# An antibody Fv against an antibiotic biosynthesis monooxygenase

The target was a bacterial protein classed as an antibiotic biosynthesis monooxygenase. The site was a surface of helices beside a strand and the loop leading into it.

Target sequence: MSSDLAFYVQFQVKPERLEEWKDAVREVIDRMSAESTFVSCHMHQDIQDANRFTLYERWNEPSFETFMQNQLEAKSYRQAYHEKLPDMLAQPRTVSFLSHIQEWHQAR

Starting Fv: VH: QVQLQQSGAEVKKPGESLKISCEASGYISKRLLIGWVRQMPGKGLEWMGIIKVGKGETRYSPPFQGQVTITADRSITTAYLEWSSLKASDTAMYYCAREFDFFGLRGMGPWGQGTLVTVSS VL: DIQMTQSPDSLAVSLGERATINCESSQTLYSKYNNLDNLAWYQQKPGQPPKLLISWASMRASGVPDRFSGSGSGTSFTLTISSLQAEDVAVYYCQQQLEYPSTFGQGTRLEIK

Predicted structure:
């Protein structure tokens, strides 16, 4: 069975940079979705704070170490995004590193 | 994957200058970070400083600020550690290591093989 | 700067016995931004560069035997070797990776009793 890495990422975006951030994050996720080990990414906006967003990402990489090597370090589009990101955020993003246990889907 | 190759061992006299190298090869990030670590004979590891190879930006641990110079040549993905005037107390093994910094996560590895610097009269 | 203090400075343990090495930091290594304790453990054998054993206090690096484990949080951390093997004779270092300079502990020499 392949490993299934999961991350929960939170962003607090500067109000004056919101549209720029949305364009940037959309572009990086579009590129991520083409990677062979990409499983899914779900993006949500907080219903009480319009400048707060979350990503729930799943990746089929053997370990966090290999994910960092193969994705975070290796992909130039991520590096460009990460260079710009701090200037668009009101505070550093947060991340939780998760192990996938189980999921349920409506039968088709 | 990144591989680091350091320059060979050096035997020098006090007062001489020295520049040792750490060349990165293989799969290289545009955001390559190289850190330097000193290990004096029989002693522990000391983090000396770091350089962003692409931009040349450096940060030093306080004991090493002004004592050594870290530089880089981005065209050959190589970092350097340089002394303008060696002292006998500079006798040590010097390691380079690739560092990363993502989401505030930091780590070191892979490491170079080490460069032994011996400074004696 | 964050100071890292290991204990003991040296340790002699019989083959097959448990070895325990402690590391204390002068301030918390926990980050609310990554929800991890930013502490690593290394093994160094004579004439070799350090080898990563444990990341983020408790995550074993690839290829590291199961007998190595890390635990602890905040300012207090432990490396445990559950059943000492002859090849485990080395010096062990902790390192904080929360902020620059990324300081190391002074090291703990592990020997066979």
């Amino acid at each position: 069975m392949s490993s299934d890495l999961a991350f929960y990422v939170q962003f607090q975006v500067k109000p004056e940079r919101l549209e720029e951030w949305k364009d940037a994050v959309r572009e990086v996720i579009d590129r991520m979705s083409a990677e062979s080990t990409f499983v899914s990414c779900h993006m949500h906006q907080d219903i009480q704070d319009a400048n707060r967003f979350t990503l729930y990402e799943r990746w089929n990489e053997p370990s966090f170490e290999t994910f960092m090597q193969n994705q975070l370090e290796a992909k130039s589009y991520r590096q460009a995004y990460h260079e710009k990101l701090p200037d668009m955020l009101a505070q550093p993003r947060t991340v939780s590193f998760l192990s996938h246990i189980q999921e349920w889907h409506q039968a088709r | 994957q990144v591989q680091l190759q350091q320059s060979g061992a050096e035997v020098k006299k006090p007062g001489e200058s020295l520049k040792i190298s750490c060349e990165a090869s293989g799969y290289i990030s545009k955001r390559l970070l190289i850190g330097w670590v000193r290990q004096m004979p029989g002693k522990g590891l000391e983090w000396m400083g770091i350089i962003k190879v692409g931009k040349g930006e450096t940060r030093y641990s306080p004991p090493f600020q002004g004592q050594v110079t870290i530089t880089a040549d981005r065209s050959i993905t190589t970092a350097y550690l340089e002394w303008s005037s060696l002292k006998a107390s500079d006798t040590a093994m010097y390691y380079c290591a690739r560092e990363f910094d993502f989401f505030g996560l930091r780590g070191m590895g892979p490491w170079g093989q080490g460069t032994l610097v011996t400074v004696s009269s | 700067d964050i100071q890292m203090t290991q204990s003991p400075d040296s340790l002699a343990v019989s083959l097959g016995e448990r070895a325990t090495i402690n590391c204390e930091s002068s301030q918390t290594l926990y980050s609310k931004y990554n929800n991890l304790d930013n502490l690593a453990w290394y093994q160094q054998k004579p004439g070799q560069p350090p080898k990563l054993l444990i990341s983020w206090a408790s995550m074993r690096a690839s290829g590291v035997p199961d007998r190595f484990s890390g635990s602890g949080s905040g300012t207090s951390f432990t490396l445990t070797i559950s059943s000492l093997q002859a090849e485990d004779v080395a010096v062990y270092y902790c390192q904080q990776q929360l902020e620059y300079p990324s300081t190391f502990g002074q090291g703990t020499r592990l020997e066979i009793k």

All structures and binding outcomes here were computed, and none was measured in an experiment. Heavy- and light-chain residues carry the prefixes H: and L:, while target residues have none. Numbering runs sequentially along each chain and follows no antibody scheme.

At the start, CDR-H1 lay against A74, Q79 and E83, CDR-H3 reached from F64 across to R93, and CDR-L1 ran along the strand at V95. Each mutant was built from the best design so far, called the working design, and compared with it.

## The heavy-chain loops and the helices

The first mutant combined H:K30P, H:R31F and H:G107L, and was predicted to be a stronger binder than the starting Fv. Position 30 in CDR-H1 lost its backbone hydrogen bond to Q79. Next to it, H:F31 packed against S76 and Q79, giving up the arginine's hydrogen bond and its salt bridge to E83. In CDR-H3, H:L107 reached M68 where glycine had made no lasting contact, and H:F100 gained L72 and E73. Added nonpolar packing probably outweighed the lost polar bonds. All three substitutions entered the working design.

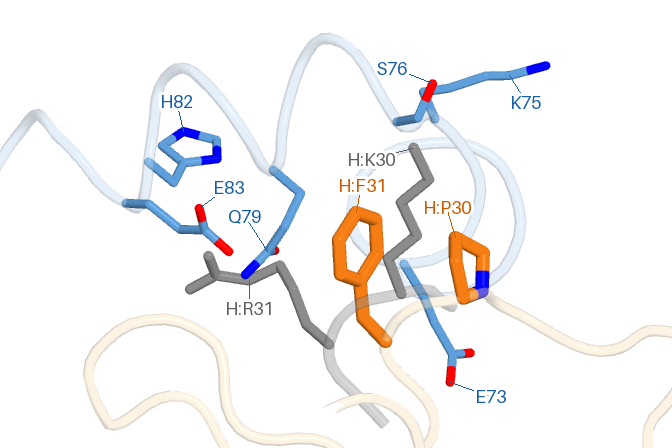
H:R31F and H:K30P near S76, Q79 and E83, with old side chains gray, new ones orange and target residues blue. Throughout, dashed lines are the polar contacts of just the one model drawn; the text follows the consensus of the predictions, so the two can differ.

In the mutant with H:L107I, L:L36F and L:A61S, the modelled interaction was weakened. Position 107 still touched M68, L:F36 in CDR-L1 still touched F97, and L:S61 in CDR-L2 added a hydrogen bond to E65. Although H:F103 gained V95, it lost P86, and H:L105 lost M68. The new shapes may have unsettled neighboring side chains, and the mutant was dropped.

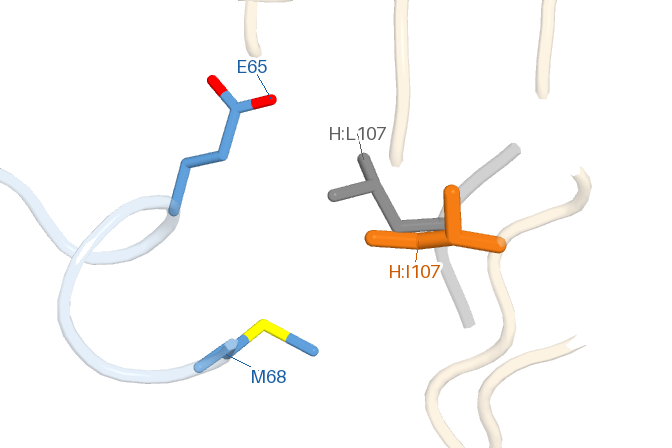
H:L107I beside E65 and M68.

## CDR-L1 and the target strand

The predicted effect of H:R98K with L:N34D on affinity was beneficial. Lysine preserved the CDR-H3 salt bridge to E73. L:N34 had only grazed V95 and F97, whereas aspartate formed a salt bridge with R93 and packed on V95. That new charge pair was the likeliest explanation, though it was not tested alone. Both substitutions were carried forward.

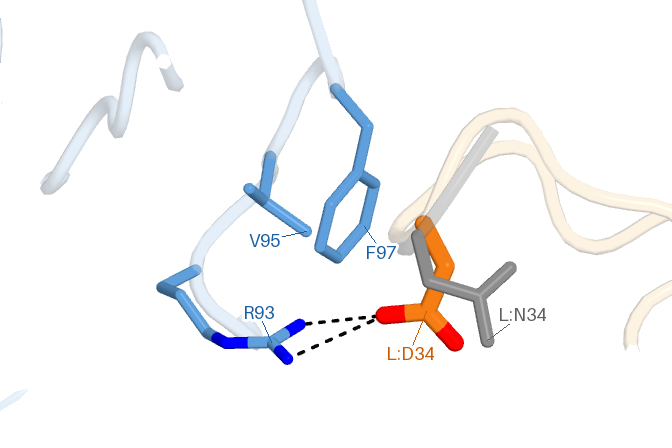
L:N34D with R93, V95 and F97.

Swapping in H:F31R and L:Y33N was expected to leave a weaker binder. Arginine regained the E83 salt bridge and hydrogen-bonded to Q79. L:N33 kept the backbone hydrogen bond to V95, which needs no particular side chain, but lost the tyrosine's packing on P92. The L:D34 contact with V95 and the H:F103 contact with L85 also disappeared. An exposed salt bridge, competing with water, may have been poor compensation. Neither substitution was kept.

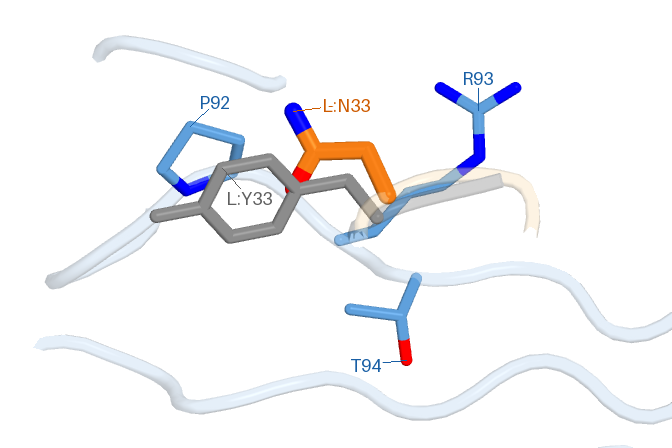
L:Y33N beside P92, R93 and T94.

## CDR-H3 and the patch around M68

Built from the same working design, the H:L105I and H:L107I mutant was predicted to be the weaker binder. H:I105 touched M68 and F97 just as leucine had, while position 107, modelled against E65 in this working design, moved to M68. H:F103 gained R93, but L:D34 lost both R93 and V95. Isoleucine branches closer to the backbone than leucine, which may have shifted the loop at the expense of that salt bridge. The leucines stayed.

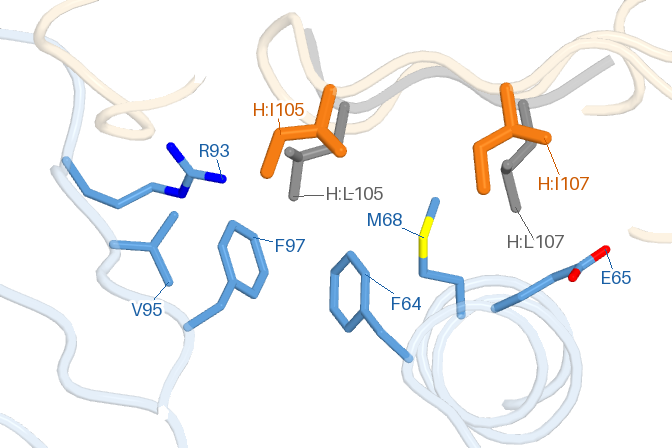
H:L105I and H:L107I near E65, M68 and F97.

With H:F100L and H:L107F, the computed interaction was greatly weakened. The smaller H:L100 held M68 and E73 but no longer reached L72, and the bulkier H:F107 exchanged E65 for M68. Again H:F103 gained R93 while L:D34 lost its salt bridge and V95 contact. Moving the ring along CDR-H3 apparently spoiled the fit, and the mutant was discarded.

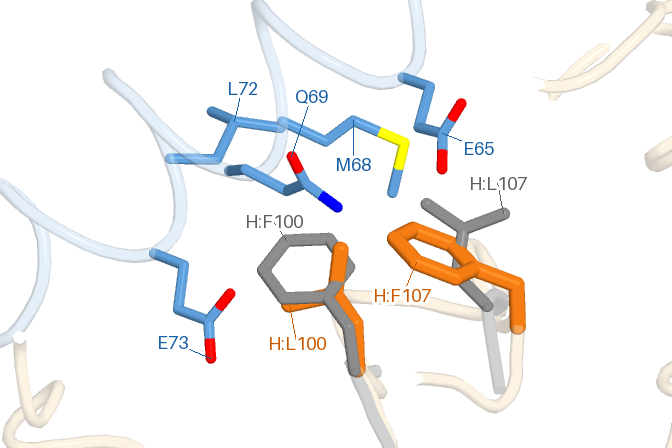
H:F100L and H:L107F with E65, M68, L72 and E73.

For H:F100T with L:S62Y, no real effect on affinity was expected. Threonine also lost L72, but retained M68 and E73 and added a hydrogen bond to the latter. In CDR-L2, L:Y62 kept a backbone hydrogen bond to E65 and gained packing on the target's P62 and T66. Gains and losses may have cancelled, so the ring at H:100 was not indispensable in this combination. The working design was unchanged.

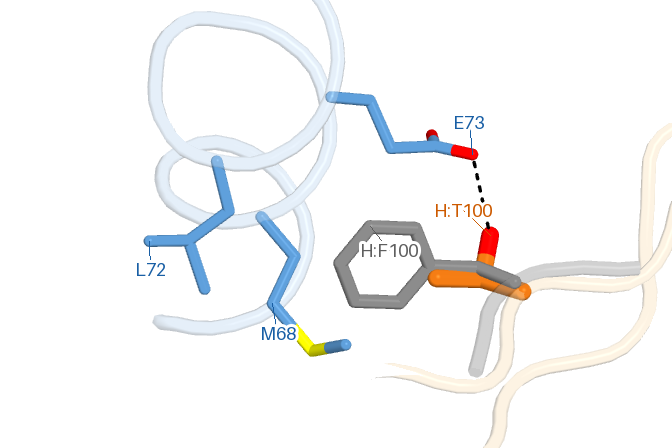
H:F100T beside M68, L72 and E73.

## CDR-H1 and the rim at Q79

Introducing H:F31L and L:N38L was predicted to give a stronger binder. H:L31 packed on Q79 as phenylalanine had, and neither residue at L:38, in CDR-L1, made steady contact with the target. Elsewhere H:L107 gained Q69 and L:W56 gained F97, while L:N35 lost its hydrogen bond to S96. The substituted residues' own contacts did not explain the gain, which may have been indirect. Both joined the working design.

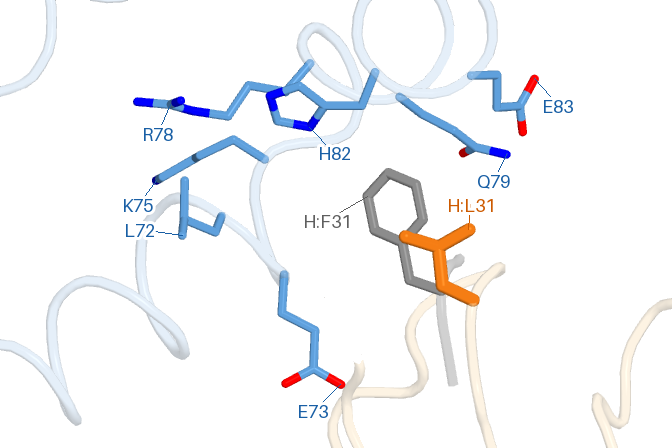
H:F31L near Q79, H82 and E83.

The mutant carrying H:Y27W and H:P30A was modelled as neither stronger nor weaker. H:Y27 had packed on A74 and hydrogen-bonded to its backbone, and H:P30 by now rested on Q79. Their replacements only brushed those residues, which suggested that these rim contacts contributed little. The mutant was not adopted.

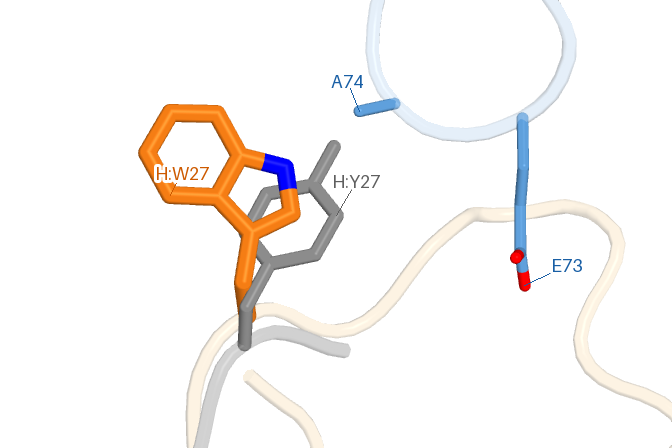
H:Y27W beside E73 and A74.

## The aromatic residues and their neighbors

In the H:P30S, H:F102V and L:L36F mutant, the predicted interaction was sharply weakened. Serine replaced packing on Q79 with a hydrogen bond, and L:F36 remained on F97. In CDR-H3, H:F102 had spanned L72 and H82, but valine reached only H82. H:L107 also lost Q69, and L:W56 lost F97. The shortened side chain was a plausible cause, although L:L36F had already appeared in another weaker mutant. None of the three was retained.

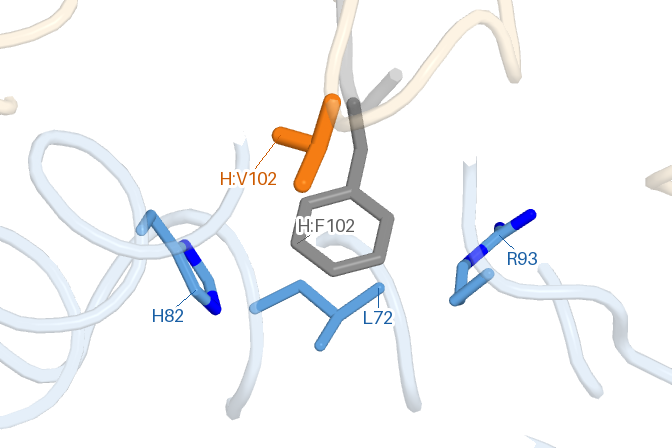
H:F102V with L72, H82 and R93.

The expected effect of H:F102P with L:Y33W on affinity was severely detrimental. The original rings had packed on L72 and H82, and on P92, respectively. The mutant could not be placed reliably on the target, so its contacts offered no explanation. Proline restricts the backbone and tryptophan needs more room than tyrosine, and either might have disrupted its loop. The pair was rejected.

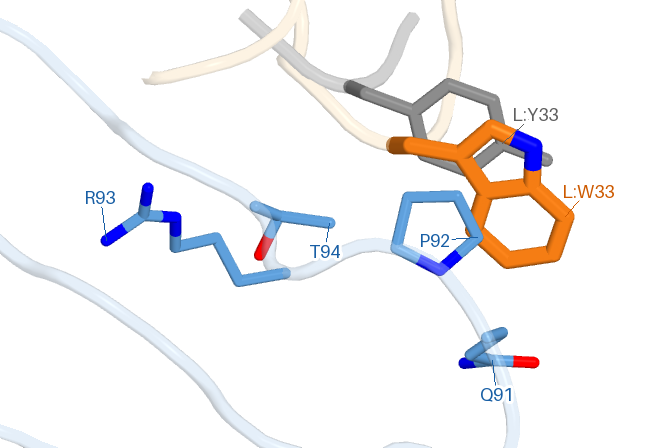
L:Y33W near Q91, P92, R93 and T94.

Swapping in H:L31G, H:F100S and H:L105I left a much weaker binder in the prediction. Glycine scarcely touched Q79, and H:P30 lost that contact too. H:S100 hydrogen-bonded to E73, as threonine had, but gave up all of the ring's packing on M68, L72 and E73. H:I105 added M68 to its F97 contact. Removing nonpolar surface from two loops probably cost too much, and the working design stood.

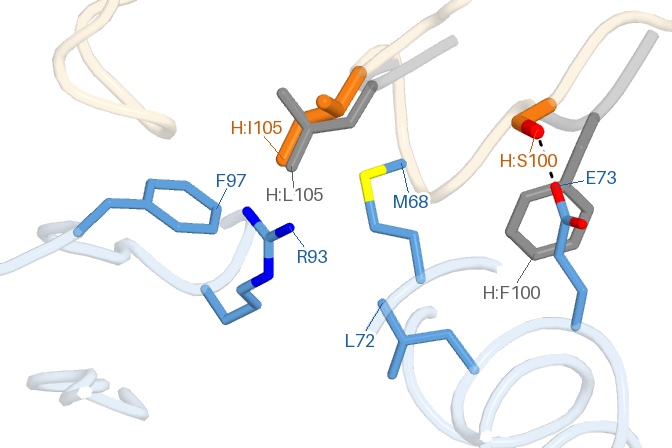
H:L105I and H:F100S with M68, L72, E73 and F97.

The mutant pairing H:F100Y with H:L105I was predicted to be the weaker binder. Tyrosine kept M68 and E73 but traded L72 for Q69, and H:I105 again touched M68 and F97. H:F102 shifted from H82 toward M68 and E73, H:L107 lost Q69, and L:W56 lost M68. The added hydroxyl or the altered branching may have rearranged this closely packed cluster. The mutant was set aside.

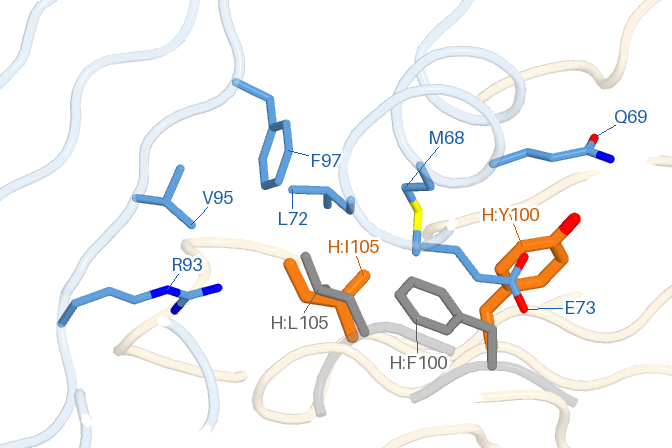
H:F100Y and H:L105I near M68, Q69, L72 and F97.

With H:F103L and H:L105Y, the modelled interaction was greatly weakened. H:F103 had nestled among H82, L85, P86 and R93, whereas leucine touched only L72 and R93. H:Y105 lost F97 and merely skimmed M68, and H:L107 came away from E65, M68 and Q69. CDR-H3 seemed unable to seat itself with a smaller residue at one position and a larger one at the other. Neither was kept.

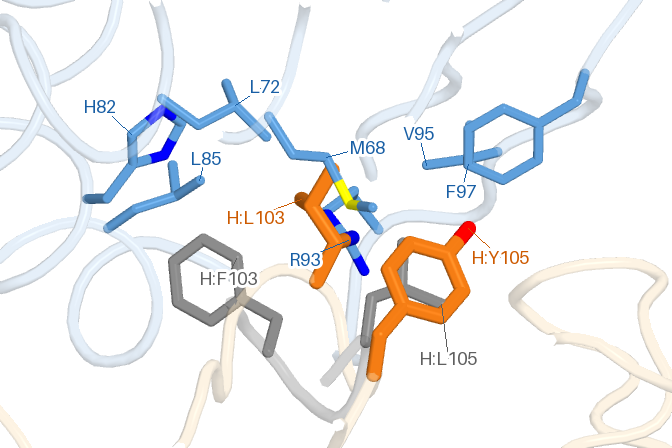
H:F103L and H:L105Y with M68, H82, L85, R93 and F97.

The computed effect of H:F103W with L:D34S on affinity was strongly detrimental. Tryptophan made extensive contact with F7, F67, L72, R93, V95 and F97, but abandoned H82, L85 and P86. Serine, being uncharged, could not maintain the R93 salt bridge and only grazed the strand. H:L107 also lost E65 and Q69. Broader contact apparently could not replace the original fit and charge pair, and the mutant was discarded.

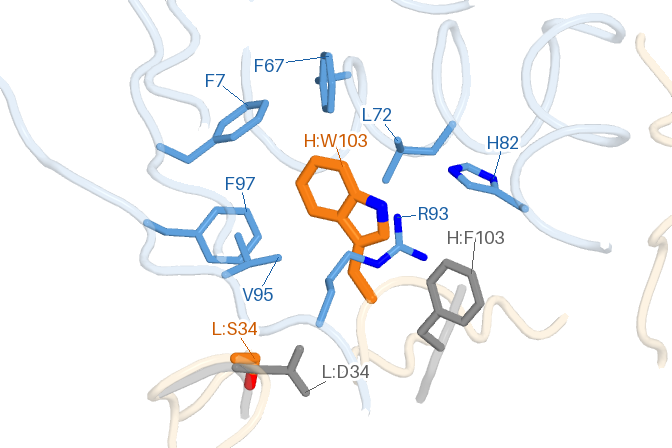
H:F103W and L:D34S among F7, F67, H82, R93 and V95.

Introducing H:Y27F, H:L31P and H:F100Y was expected to leave a far weaker binder. Lacking the hydroxyl, H:F27 lost the hydrogen bond to A74 and most of its contact there. H:P31 made only glancing contact with E73 and Q79, and H:Y100 again traded L72 for Q69. Since loosening the A74 contact had been tolerated earlier, suspicion fell more on the second consecutive proline and the tyrosine. All three were dropped.

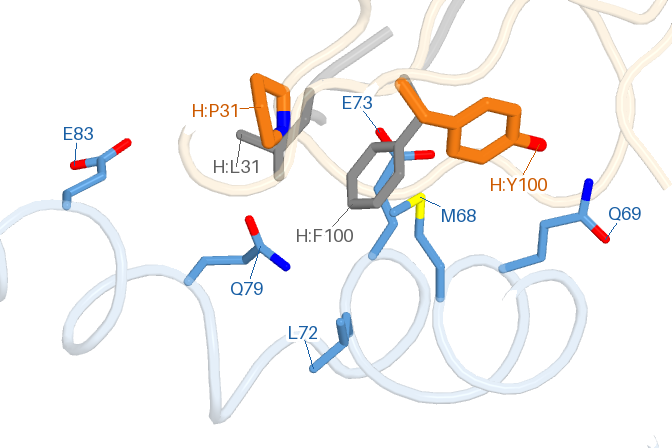
H:F100Y and H:L31P near Q69, L72, E73 and Q79.

The mutant with H:F102Q and L:S62R was predicted to be much the weaker binder. Glutamine lost H82 and hardly touched L72 or E73. L:R62 packed on the target's P62 and S63, where serine had only brushed E65. H:F103 lost P86, and L:Y33 lost its backbone hydrogen bond to V95. As with valine and proline, removing the ring at H:102 was a likely contributor, though it was never tested alone. The working design remained.

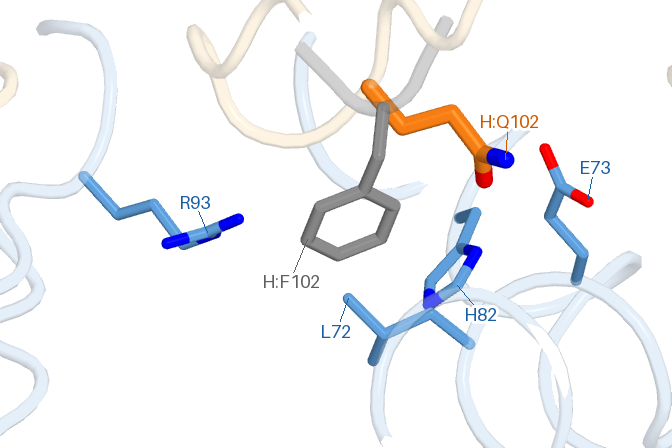
H:F102Q with L72, E73, H82 and R93.

## The whole interface

The best design was the eighth mutant, carrying H:K30P, H:R31L, H:R98K, H:G107L, L:N34D and L:N38L relative to the start. It was predicted to bind far better than the starting Fv, with a confidently modelled interface.

Final Fv: VH: QVQLQQSGAEVKKPGESLKISCEASGYISPLLLIGWVRQMPGKGLEWMGIIKVGKGETRYSPPFQGQVTITADRSITTAYLEWSSLKASDTAMYYCAKEFDFFGLRLMGPWGQGTLVTVSS VL: DIQMTQSPDSLAVSLGERATINCESSQTLYSKYDNLDLLAWYQQKPGQPPKLLISWASMRASGVPDRFSGSGSGTSFTLTISSLQAEDVAVYYCQQQLEYPSTFGQGTRLEIK

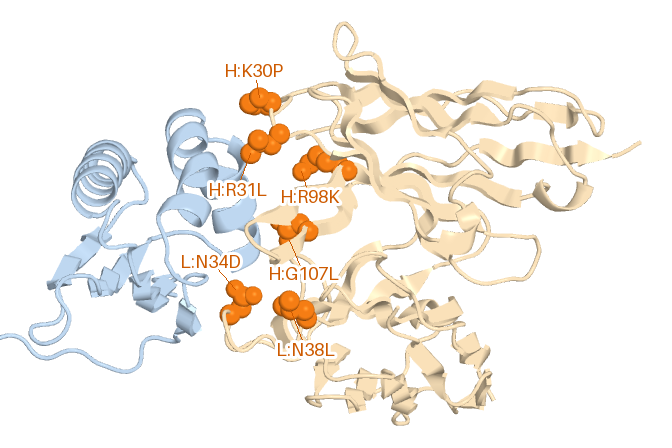
The final complex, with the target pale blue, the binder pale orange and side chains that differ from the start as orange spheres.

Because substitutions always came in groups, the preferences at single positions remained inferences. The predictions favored a nonpolar CDR-H3, with H:F102 spanning L72 and H82, H:F103 against H82, L85, P86 and R93, and leucines at H:105 and H:107 covering F97 and the helix around M68. Phenylalanine suited H:100, although threonine was tolerated alongside L:S62Y.

Around this core, they favored leucine at H:31 against Q79, a positive H:98 facing E73 and a negative L:34 facing R93. L:Y33 and L:N35 hydrogen-bonded to the V95 backbone, while L:L36 and L:W56 helped cover F97. H:27 and H:30 appeared more forgiving.

The predictions argued against replacing H:F102 or H:F103, putting isoleucine or aromatic rings at H:105 or H:107, using glycine or proline at H:31, and giving up packing for an exposed salt bridge to E83.